Scientist: The target is a polymerase beta nucleotidyltransferase domain-containing protein from Aquificales: MRLYDFEKKALKRIFEDFDGEIYIFGSRLKNDKKGGDIDIILKPKKKLFLKDILKIQAKYFLLTDTNIDIIQYDENNPFIKEVMKNAKKLDLSSL

The starting nanobody, numbered sequentially along its chain, is: QVQLVESGGGLVQPGGSLRLSCAASGFTLSSYDLYWVRQAPGKGPEWLSHMEAGGGYTKYTDSVKGRFTISRDNAKNTLYLQMNSLKPDDTAVYYCVAFDDFYKGEAYWGQGTQVTVSS

Predicted complex (target, then binder):
């Protein structure tokens, strides 16, 4: 998993009060790729609305000048179920 | 009562320019953190630019840096996005967003304005 230090600090900050599981997927899991947006799946204990996700993304942009892609876990979405096979759980305490 | 209205979008050729406007009513723009955001079909929102409350600092995502300029006219209570050197990948609906405080949860958006960059 490829994350720069400023990205790790931002992820800790934007999710510090988040209650649930956080997963990373996409190009940041590949060792032979550089750059790309951080792709996140959230599995919250309490369902988030669009406004909640937008606030998290806005805070990430404020802190980093870059974007973060966030989707909420949906067990009925075939794309999410496929991506979850290789997604890695993000442990904020180890960042 | 609070409203943001985006305008100035349209069809433009690659390499062209557009200036988007975002007129606010019911609140004072300069008291808010201001953003331009775009959303292309089938994609999530992409945050493009930020102007700090009070206007002391601006920033841009790498994909628009050097091509887009955020500005504000306090007398008209209006935010602008000057877009130069437009590319087909800039095709999207563009929104302005105003945040008061992340904890208070006050965020205002308009309906957006369509920008289409095509030959």
């Amino acid at each position: 998993m490829r994350l720069y230090d400023f990205e790790k600090k931002a992820l800790k900050r934007i999710f510090e009060d988040f209650d649930g599981e956080i997963y990373i997927f996409g190009s940041r899991l590949k060792n032979d790729k550089k750059g790309g947006d951080i792709d996140i799946i959230l599995k919250p204990k309490k369902k988030l609305f669009l406004k909640d996700i937008l606030k998290i993304q806005a805070k990430y942009f404020l802190l980093t000048d870059t974007n973060i892609d966030i989707i909420q876990y949906d067990e009925n979405n075939p794309f999410i179920k496929e991506v979850m096979k290789n997604a890695k759980k993000l442990d904020l305490s180890s960042l | 009562q609070v409203q943001l209205v985006e305008s100035g979008g349209g069809l433009v050729q690659p390499g062209g320019s557009l200036r988007l406007s975002c007129a606010a009513s019911g609140f004072t723009l300069s008291s808010y953190d201001l953003y331009w955001v775009r959303q292309a079909p089938g994609k999530g929102p992409e945050w493009l630019s930020h102007m700090e409350a009070g206007g002391g600092y601006t920033k841009y995502t790498d994909s628009v840096k050097g091509r887009f300029t955020i500005s504000r006219d306090n007398a008209k209570n209006t935010l602008y996005l000057q877009m130069n050197s437009l590319k087909p990948d800039d095709t999207a609906v563009y929104y302005c967003v105003a945040f008061d405080d992340f904890y208070k949860g006050e965020a205002y958006w308009g309906q957006g304005t369509q920008v289409t960059v095509s030959s």

Colleague: All the structures and outcomes here are computed predictions, and none has been checked by experiment.

Scientist: What do the binder swaps Tyr35Glu in CDR1 and Tyr57Asn in CDR2 do?

Colleague: Computed binding goes down sharply. Tyr35 rests against the target's Phe61, while Tyr57 has no lasting contact, and with the swaps the binder cannot be placed reliably. A charge beside that hydrophobic ring is a plausible cause.

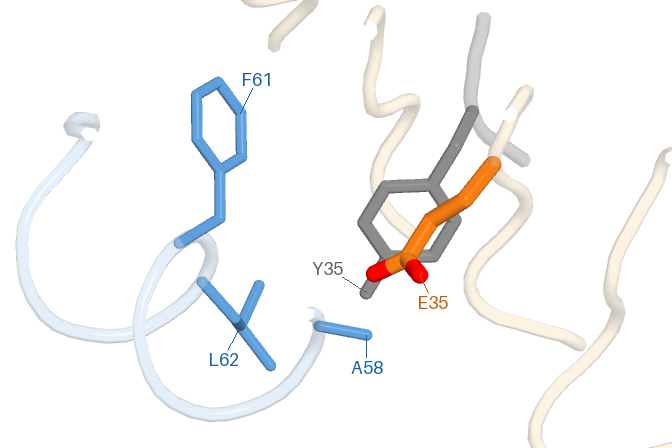
Tyr35Glu, with the old side chain gray, the new one orange, and target Ala58, Phe61 and Leu62 blue. These views use one predicted model apiece and draw its polar contacts as dashes; the description keeps to bonds found in a majority of the models.

Scientist: What about Leu29Val in CDR1 with Phe102Leu in CDR3?

Colleague: The modelled interface improves, making this the best design so far. Position 29 stays off the target. Leu102 keeps phenylalanine's contact with target Lys59 but gives up target Leu62. Elsewhere, binder Trp47 gains a hydrogen bond to target Gln57, binder Glu106 a salt bridge to target Lys51, and binder Trp109 contact with target Leu50. The smaller leucine may let the binder settle differently, though neither swap is isolated.

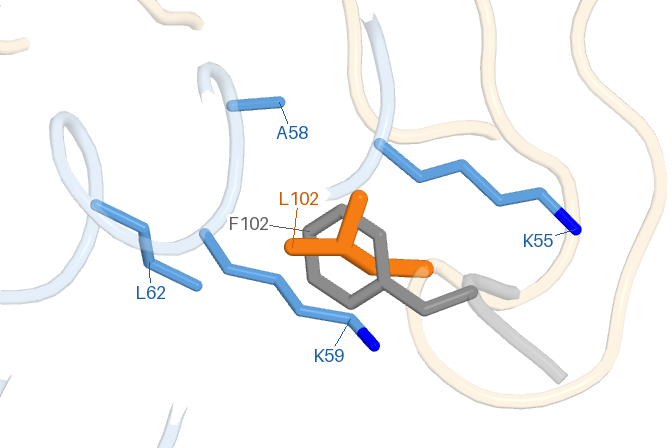
Phe102Leu with target Lys55, Ala58, Lys59 and Leu62.

Scientist: Carrying both forward, how do Phe99His and Leu102Phe in CDR3 fare?

Colleague: The predicted effect is strongly negative. Phe99 lies against target Lys55 and Ala58, and Leu102 against target Lys59, but the candidate has no dependable binding arrangement. Histidine may be too polar for that stretch of helix, and restoring Phe102 may add to the cost.

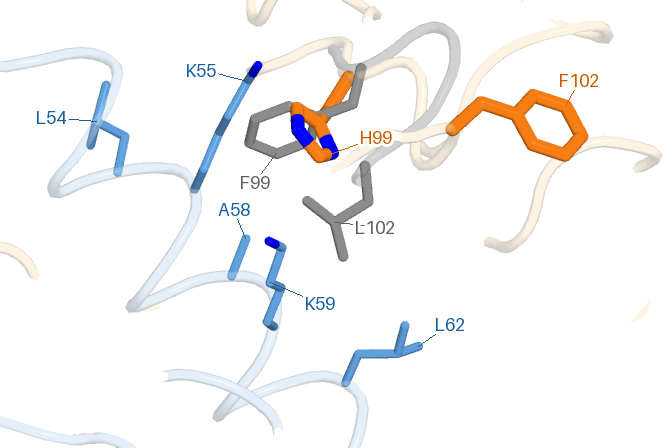
Phe99His and Leu102Phe laid onto the earlier pose, with target Lys55, Ala58, Lys59 and Leu62.

Scientist: And Leu102Val with Ala107Tyr, also in CDR3?

Colleague: That pair is expected to reduce affinity. Where alanine only grazes the surface, Tyr107 meets target Lys51 and Leu54, and binder Thr61 picks up target Phe61. But the shorter Val102 misses target Lys59, binder Trp47 loses its bond to target Gln57, and binder Trp109 leaves target Leu50. The losses appear to outweigh the gains.

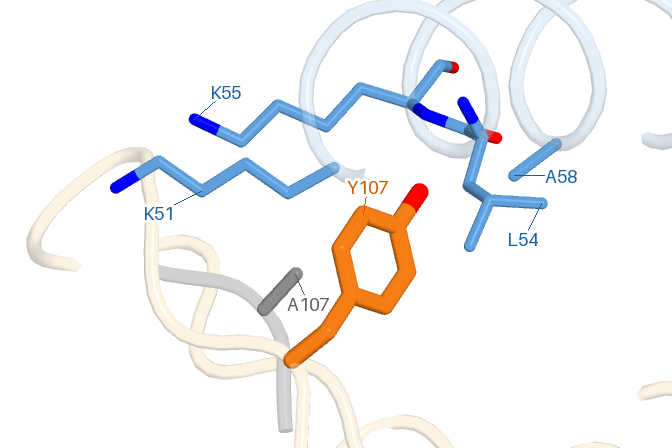
Ala107Tyr with target Lys51, Leu54, Lys55 and Ala58.

Scientist: What happens with Phe99Leu and Leu102Phe?

Colleague: The modelled interface deteriorates badly. Leu99 only brushes target Lys55 and Ala58, Phe102 touches target Leu62 instead of Lys59, and binder Trp47 loses its bond to target Gln57. Binder His50 gains target Leu62, apparently too little to offset the looser fit.

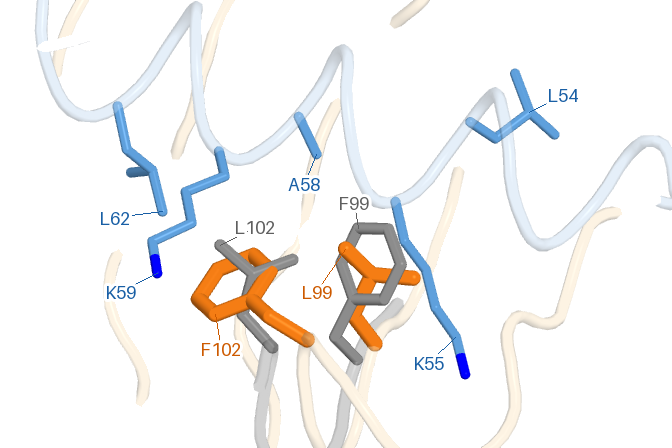
Phe99Leu and Leu102Phe with target Lys55, Ala58, Lys59 and Leu62.

Scientist: And Phe99Met with Leu102Tyr?

Colleague: Computed binding falls a long way. Flexible methionine preserves the contacts with target Lys55 and Ala58, but Tyr102 loses hold of target Lys59, and the bond to target Gln57 goes again. That casts suspicion on the bulky tyrosine without clearing methionine.

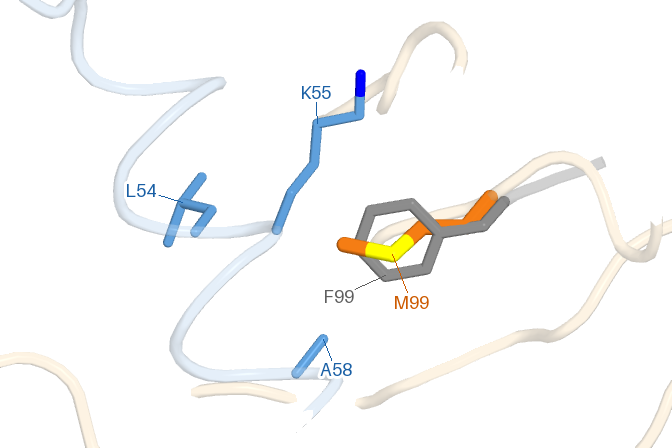
Phe99Met with target Leu54, Lys55 and Ala58.

Scientist: How about Tyr32Leu in CDR1 with Phe99Ile?

Colleague: Computed binding goes up, and both swaps join the best design so far. Position 32 has no lasting contact either way. Ile99 keeps target Lys55 and releases Ala58, while binder Tyr35 and His50 gain target Leu62, and binder Thr61 hydrogen-bonds to the backbone of target Asp65. Compact, branched isoleucine may help its neighbours seat themselves, although Leu32 could contribute indirectly.

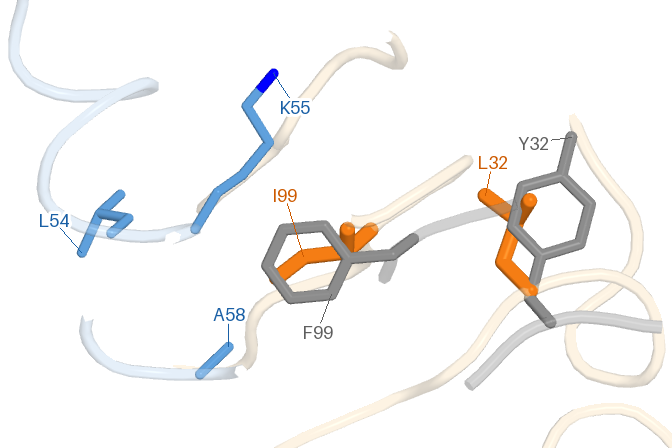
Phe99Ile and Tyr32Leu with target Leu54, Lys55 and Ala58.

Scientist: What follows from Tyr35Met plus Lys59Glu, at the binder's own Lys59 in CDR2?

Colleague: Affinity is expected to drop greatly. Tyr35 covers target Ala58, Phe61 and Leu62, while binder Lys59 bonds to the backbone of target Leu62 and forms a salt bridge with target Asp65. No trustworthy complex emerges after the swaps. Glutamate would probably repel that aspartate, and methionine lacks tyrosine's flat face.

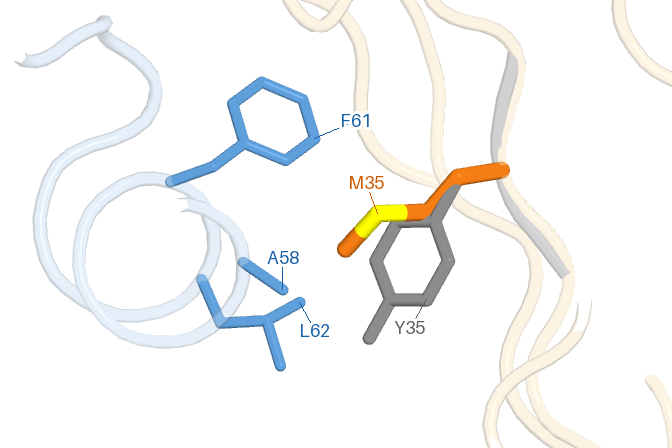
Tyr35Met laid onto the earlier pose, with target Ala58, Phe61 and Leu62.

Scientist: And Tyr35His with Gly105Tyr in CDR3?

Colleague: The predicted effect is heavily negative, leaving the binder's placement uncertain. Histidine offers a smaller, more polar ring to Tyr35's hydrophobic patch. Gly105 hydrogen-bonds through its backbone to target Lys55, an approach that a large side chain might obstruct.

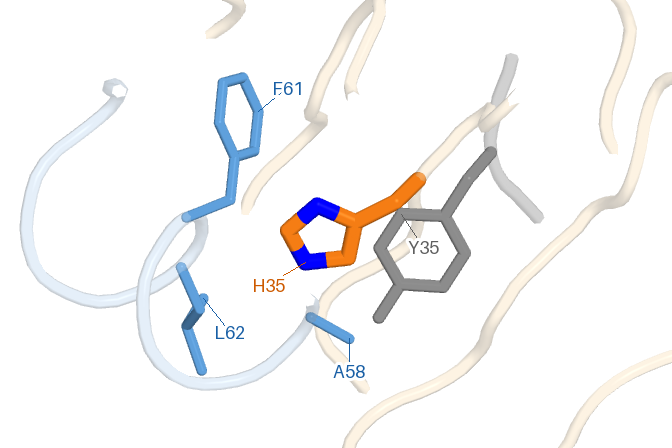
Tyr35His with target Ala58, Phe61 and Leu62.

Scientist: What do the CDR3 swaps Tyr103Phe and Gly105Asn give?

Colleague: A steep fall in computed binding. Beforehand, Tyr103 leans on target Lys59 and Gly105 bonds to target Lys55; afterwards, the model is too uncertain to read contacts from. Phenylalanine removes only a hydroxyl, so I suspect the loop needs glycine's small size or backbone freedom.

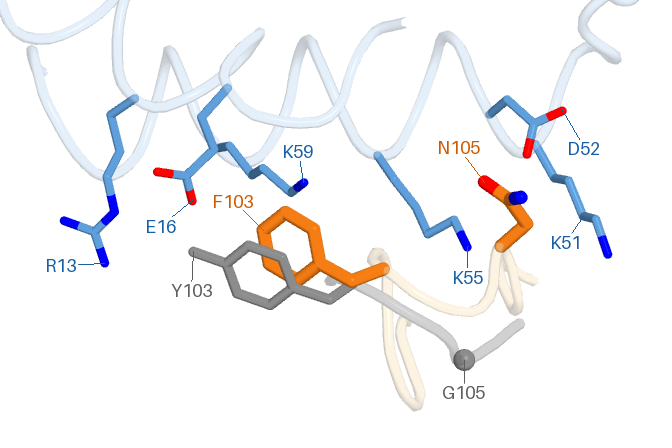
Tyr103Phe and Gly105Asn laid onto the earlier pose, with target residues including Glu16, Lys55 and Lys59.

Scientist: How does Tyr103Arg do with Glu106Arg in the same loop?

Colleague: It is expected to reduce affinity severely, and no convincing arrangement is found. Tyr103 touches target Lys59, and Glu106 pairs with target Lys51. The arginines would bring positive charge to a lysine-rich helix, so repulsion is a likely explanation.

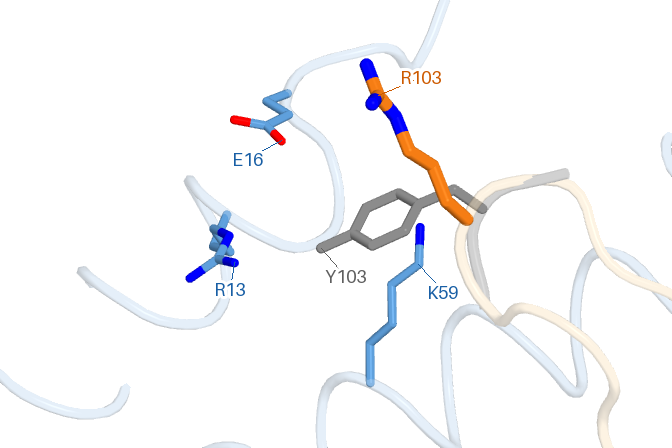
Tyr103Arg laid onto the earlier pose, with target Arg13, Glu16 and Lys59.

Scientist: And Tyr103Pro with Glu106Phe?

Colleague: The modelled interface deteriorates markedly. Pro103 gives up target Lys59 and merely skims Lys55. Phe106 hardly reaches target Lys51 and Lys55 and cannot form the salt bridge. Binder His50 gains target Phe61, but CDR3 seems to lose much of its grip.

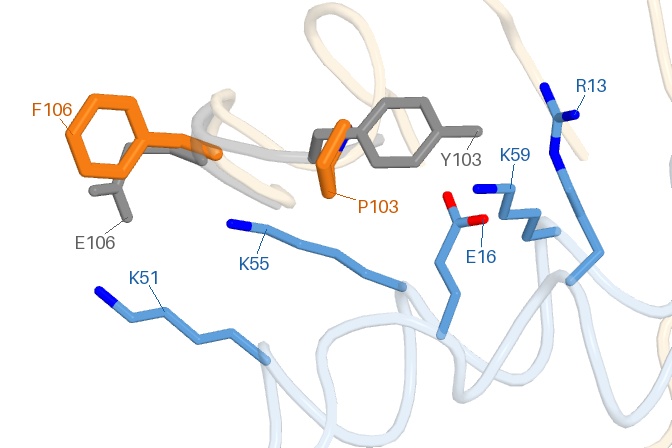
Tyr103Pro and Glu106Phe with target residues including Lys51, Lys55 and Lys59.

Scientist: What about Asp101Ser and Leu102Tyr, neighbours in CDR3?

Colleague: Computed binding goes far down. Asp101 grazes target Lys55 and Leu102 touches target Lys59, whereas neither replacement holds a contact. Binder Ile99 leaves target Lys55, and the hydrogen bonds to target Gln57 and the Asp65 backbone disappear. Tyrosine again seems a poor fit at 102, and the lost negative charge may matter too.

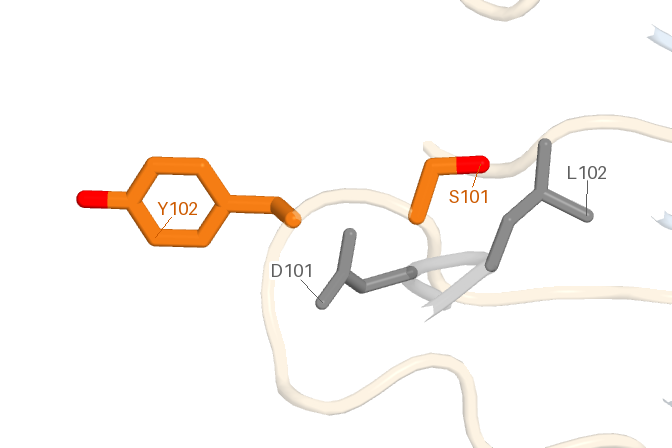
Asp101Ser and Leu102Tyr, with the old binder laid onto the new pose and no target residue close enough to draw.

Scientist: And Asp101Gly with Leu102Phe?

Colleague: The predicted effect is large and negative. Gly101 makes no contact, while Phe102 spreads over target Ala58, Lys59 and Leu62. Despite some new packing nearby, binder Tyr35 and His50 lose target Leu62, and binder Thr61 loses its bond to target Asp65. The ring may displace its neighbours, or glycine may loosen the loop.

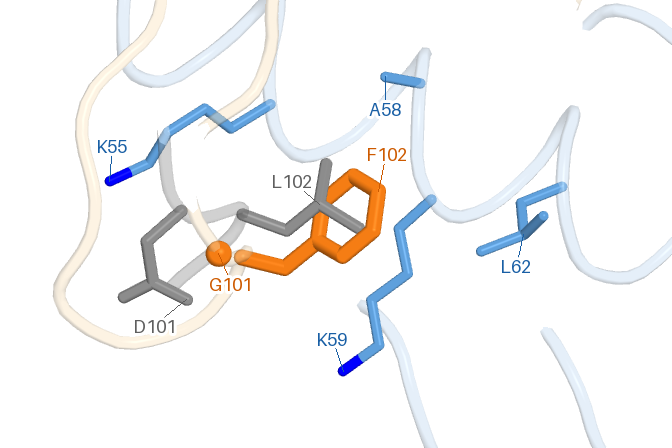
Asp101Gly and Leu102Phe with target Lys55, Ala58, Lys59 and Leu62.

Scientist: What do Gly55Ser and Tyr57Ala in CDR2 do?

Colleague: They are expected to enhance affinity, and this candidate becomes the best design so far. Neither position has a lasting contact with the target before or after, so the contacts do not explain the gain.

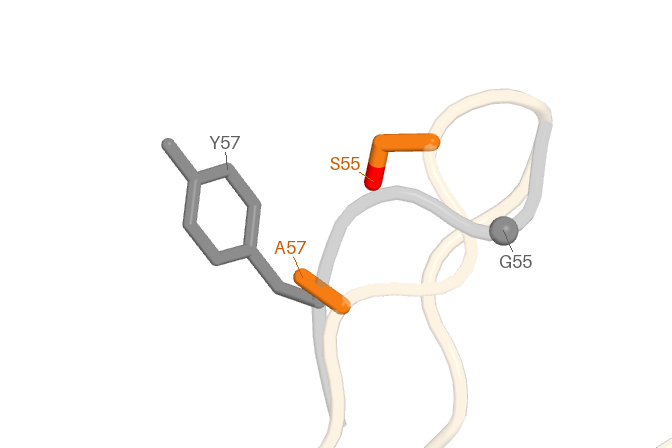
Gly55Ser and Tyr57Ala, with no target residue close enough to draw.

Scientist: Building on that, what about Thr28Ser in CDR1 with Tyr103Asp?

Colleague: Computed binding is essentially unchanged, so neither swap is kept. Position 28 stays off the target. Asp103 replaces tyrosine's packing against target Lys59 with a salt bridge to it, apparently an even trade.

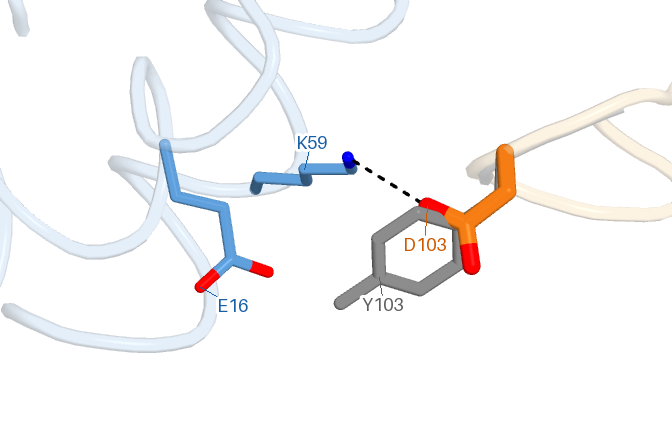
Tyr103Asp with target Glu16 and Lys59.

Scientist: And Asp101Ala with Tyr103Ala?

Colleague: The modelled interface deteriorates. The alanines give up a light touch on target Lys55 and the packing against target Lys59. Binder Leu102 also leaves that Lys59, and the bond to target Gln57 is lost. Methyl groups seem to offer neither the reach nor the charge to hold these lysines.

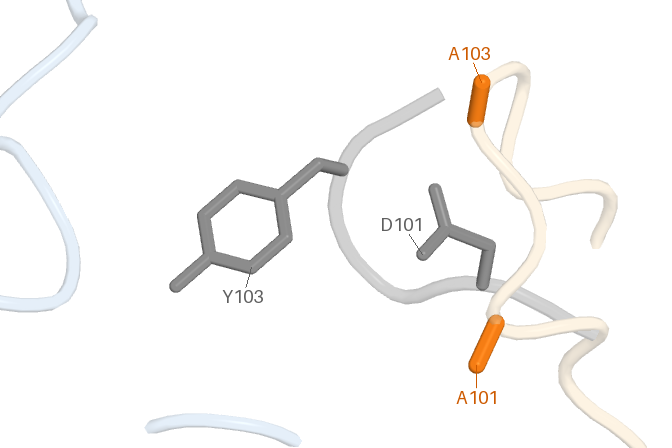
Asp101Ala and Tyr103Ala, with the old binder laid onto the new pose and no target residue near enough to show.

Scientist: How does Ile99Tyr fare alongside Tyr103Asp?

Colleague: Computed binding drops sharply. Asp103 forms its salt bridge with target Lys59 and a backbone hydrogen bond to target Lys55. But Tyr99 touches target Ala58 instead of Lys55, binder Tyr35 loses that alanine, and binder Trp47 loses its bond to target Gln57 and its packing against target Asn67. Since Tyr103Asp is tolerated in the earlier pairing, crowding by Tyr99 is the likelier cause.

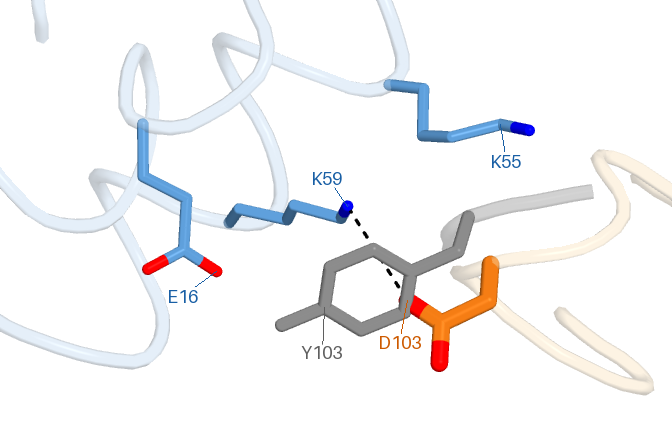
Tyr103Asp with target Glu16, Lys55 and Lys59.

Scientist: And Leu102Trp with Glu106Met?

Colleague: The predicted effect is negative. Neither new side chain stays on the target, so the contact with target Lys59 and the salt bridge with target Lys51 vanish. Binder Trp47 and Lys59 also lose their hydrogen bonds to target Gln57 and Leu62, respectively. Added bulk and lost charge could both contribute.

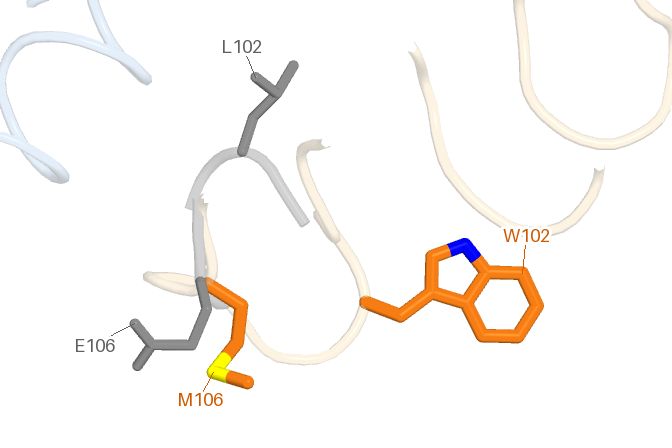
Leu102Trp and Glu106Met, with the old binder laid onto the new pose and no target residue close enough to draw.

Scientist: Which design comes out best overall?

Colleague: The one carrying Leu29Val, Tyr32Leu, Gly55Ser, Tyr57Ala, Phe99Ile and Phe102Leu. Its computed binding is far better than the start's, and its interface is predicted with confidence: QVQLVESGGGLVQPGGSLRLSCAASGFTVSSLDLYWVRQAPGKGPEWLSHMEAGSGATKYTDSVKGRFTISRDNAKNTLYLQMNSLKPDDTAVYYCVAIDDLYKGEAYWGQGTQVTVSS

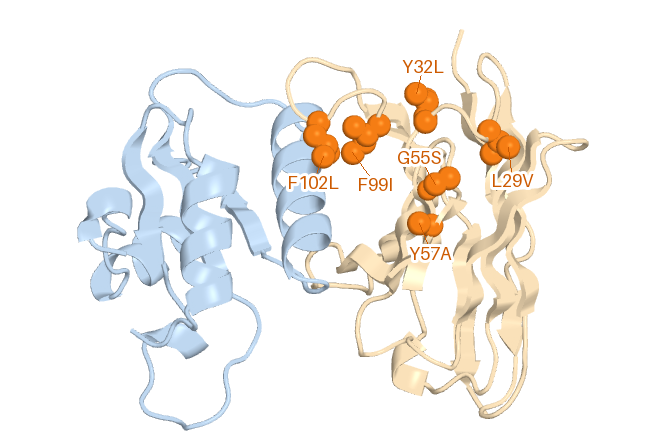
The whole final complex, with the target pale blue, the binder pale orange, and side chains that differ from the start as orange spheres.

Scientist: So what does this target want from a binder?

Colleague: The predictions favor aromatic cover for the hydrophobic face of its helix. Binder Tyr35 lies over target Ala58, Phe61 and Leu62, with binder His50 also on Leu62. In the framework, Trp109 covers target Leu50 and Leu54, and Trp47 spans target Leu54 to Phe61 while hydrogen-bonding to Gln57 and Asn67. Every candidate seen to lose that Gln57 bond fares worse. At target Asp65, the binder supplies a positive Lys59 and a hydrogen bond from Thr61.

Along the target's lysines, the predictions favor a CDR3 with medium aliphatic side chains, Ile99 and Leu102, then tyrosine or aspartate at 103, glycine at 105, and glutamate at 106 facing target Lys51. They argue against replacing Tyr35, reversing the charge at binder 59 or 106, putting tyrosine or histidine at 99, or placing large rings at 102. Because the swaps come in pairs, each preference at a single position remains an inference.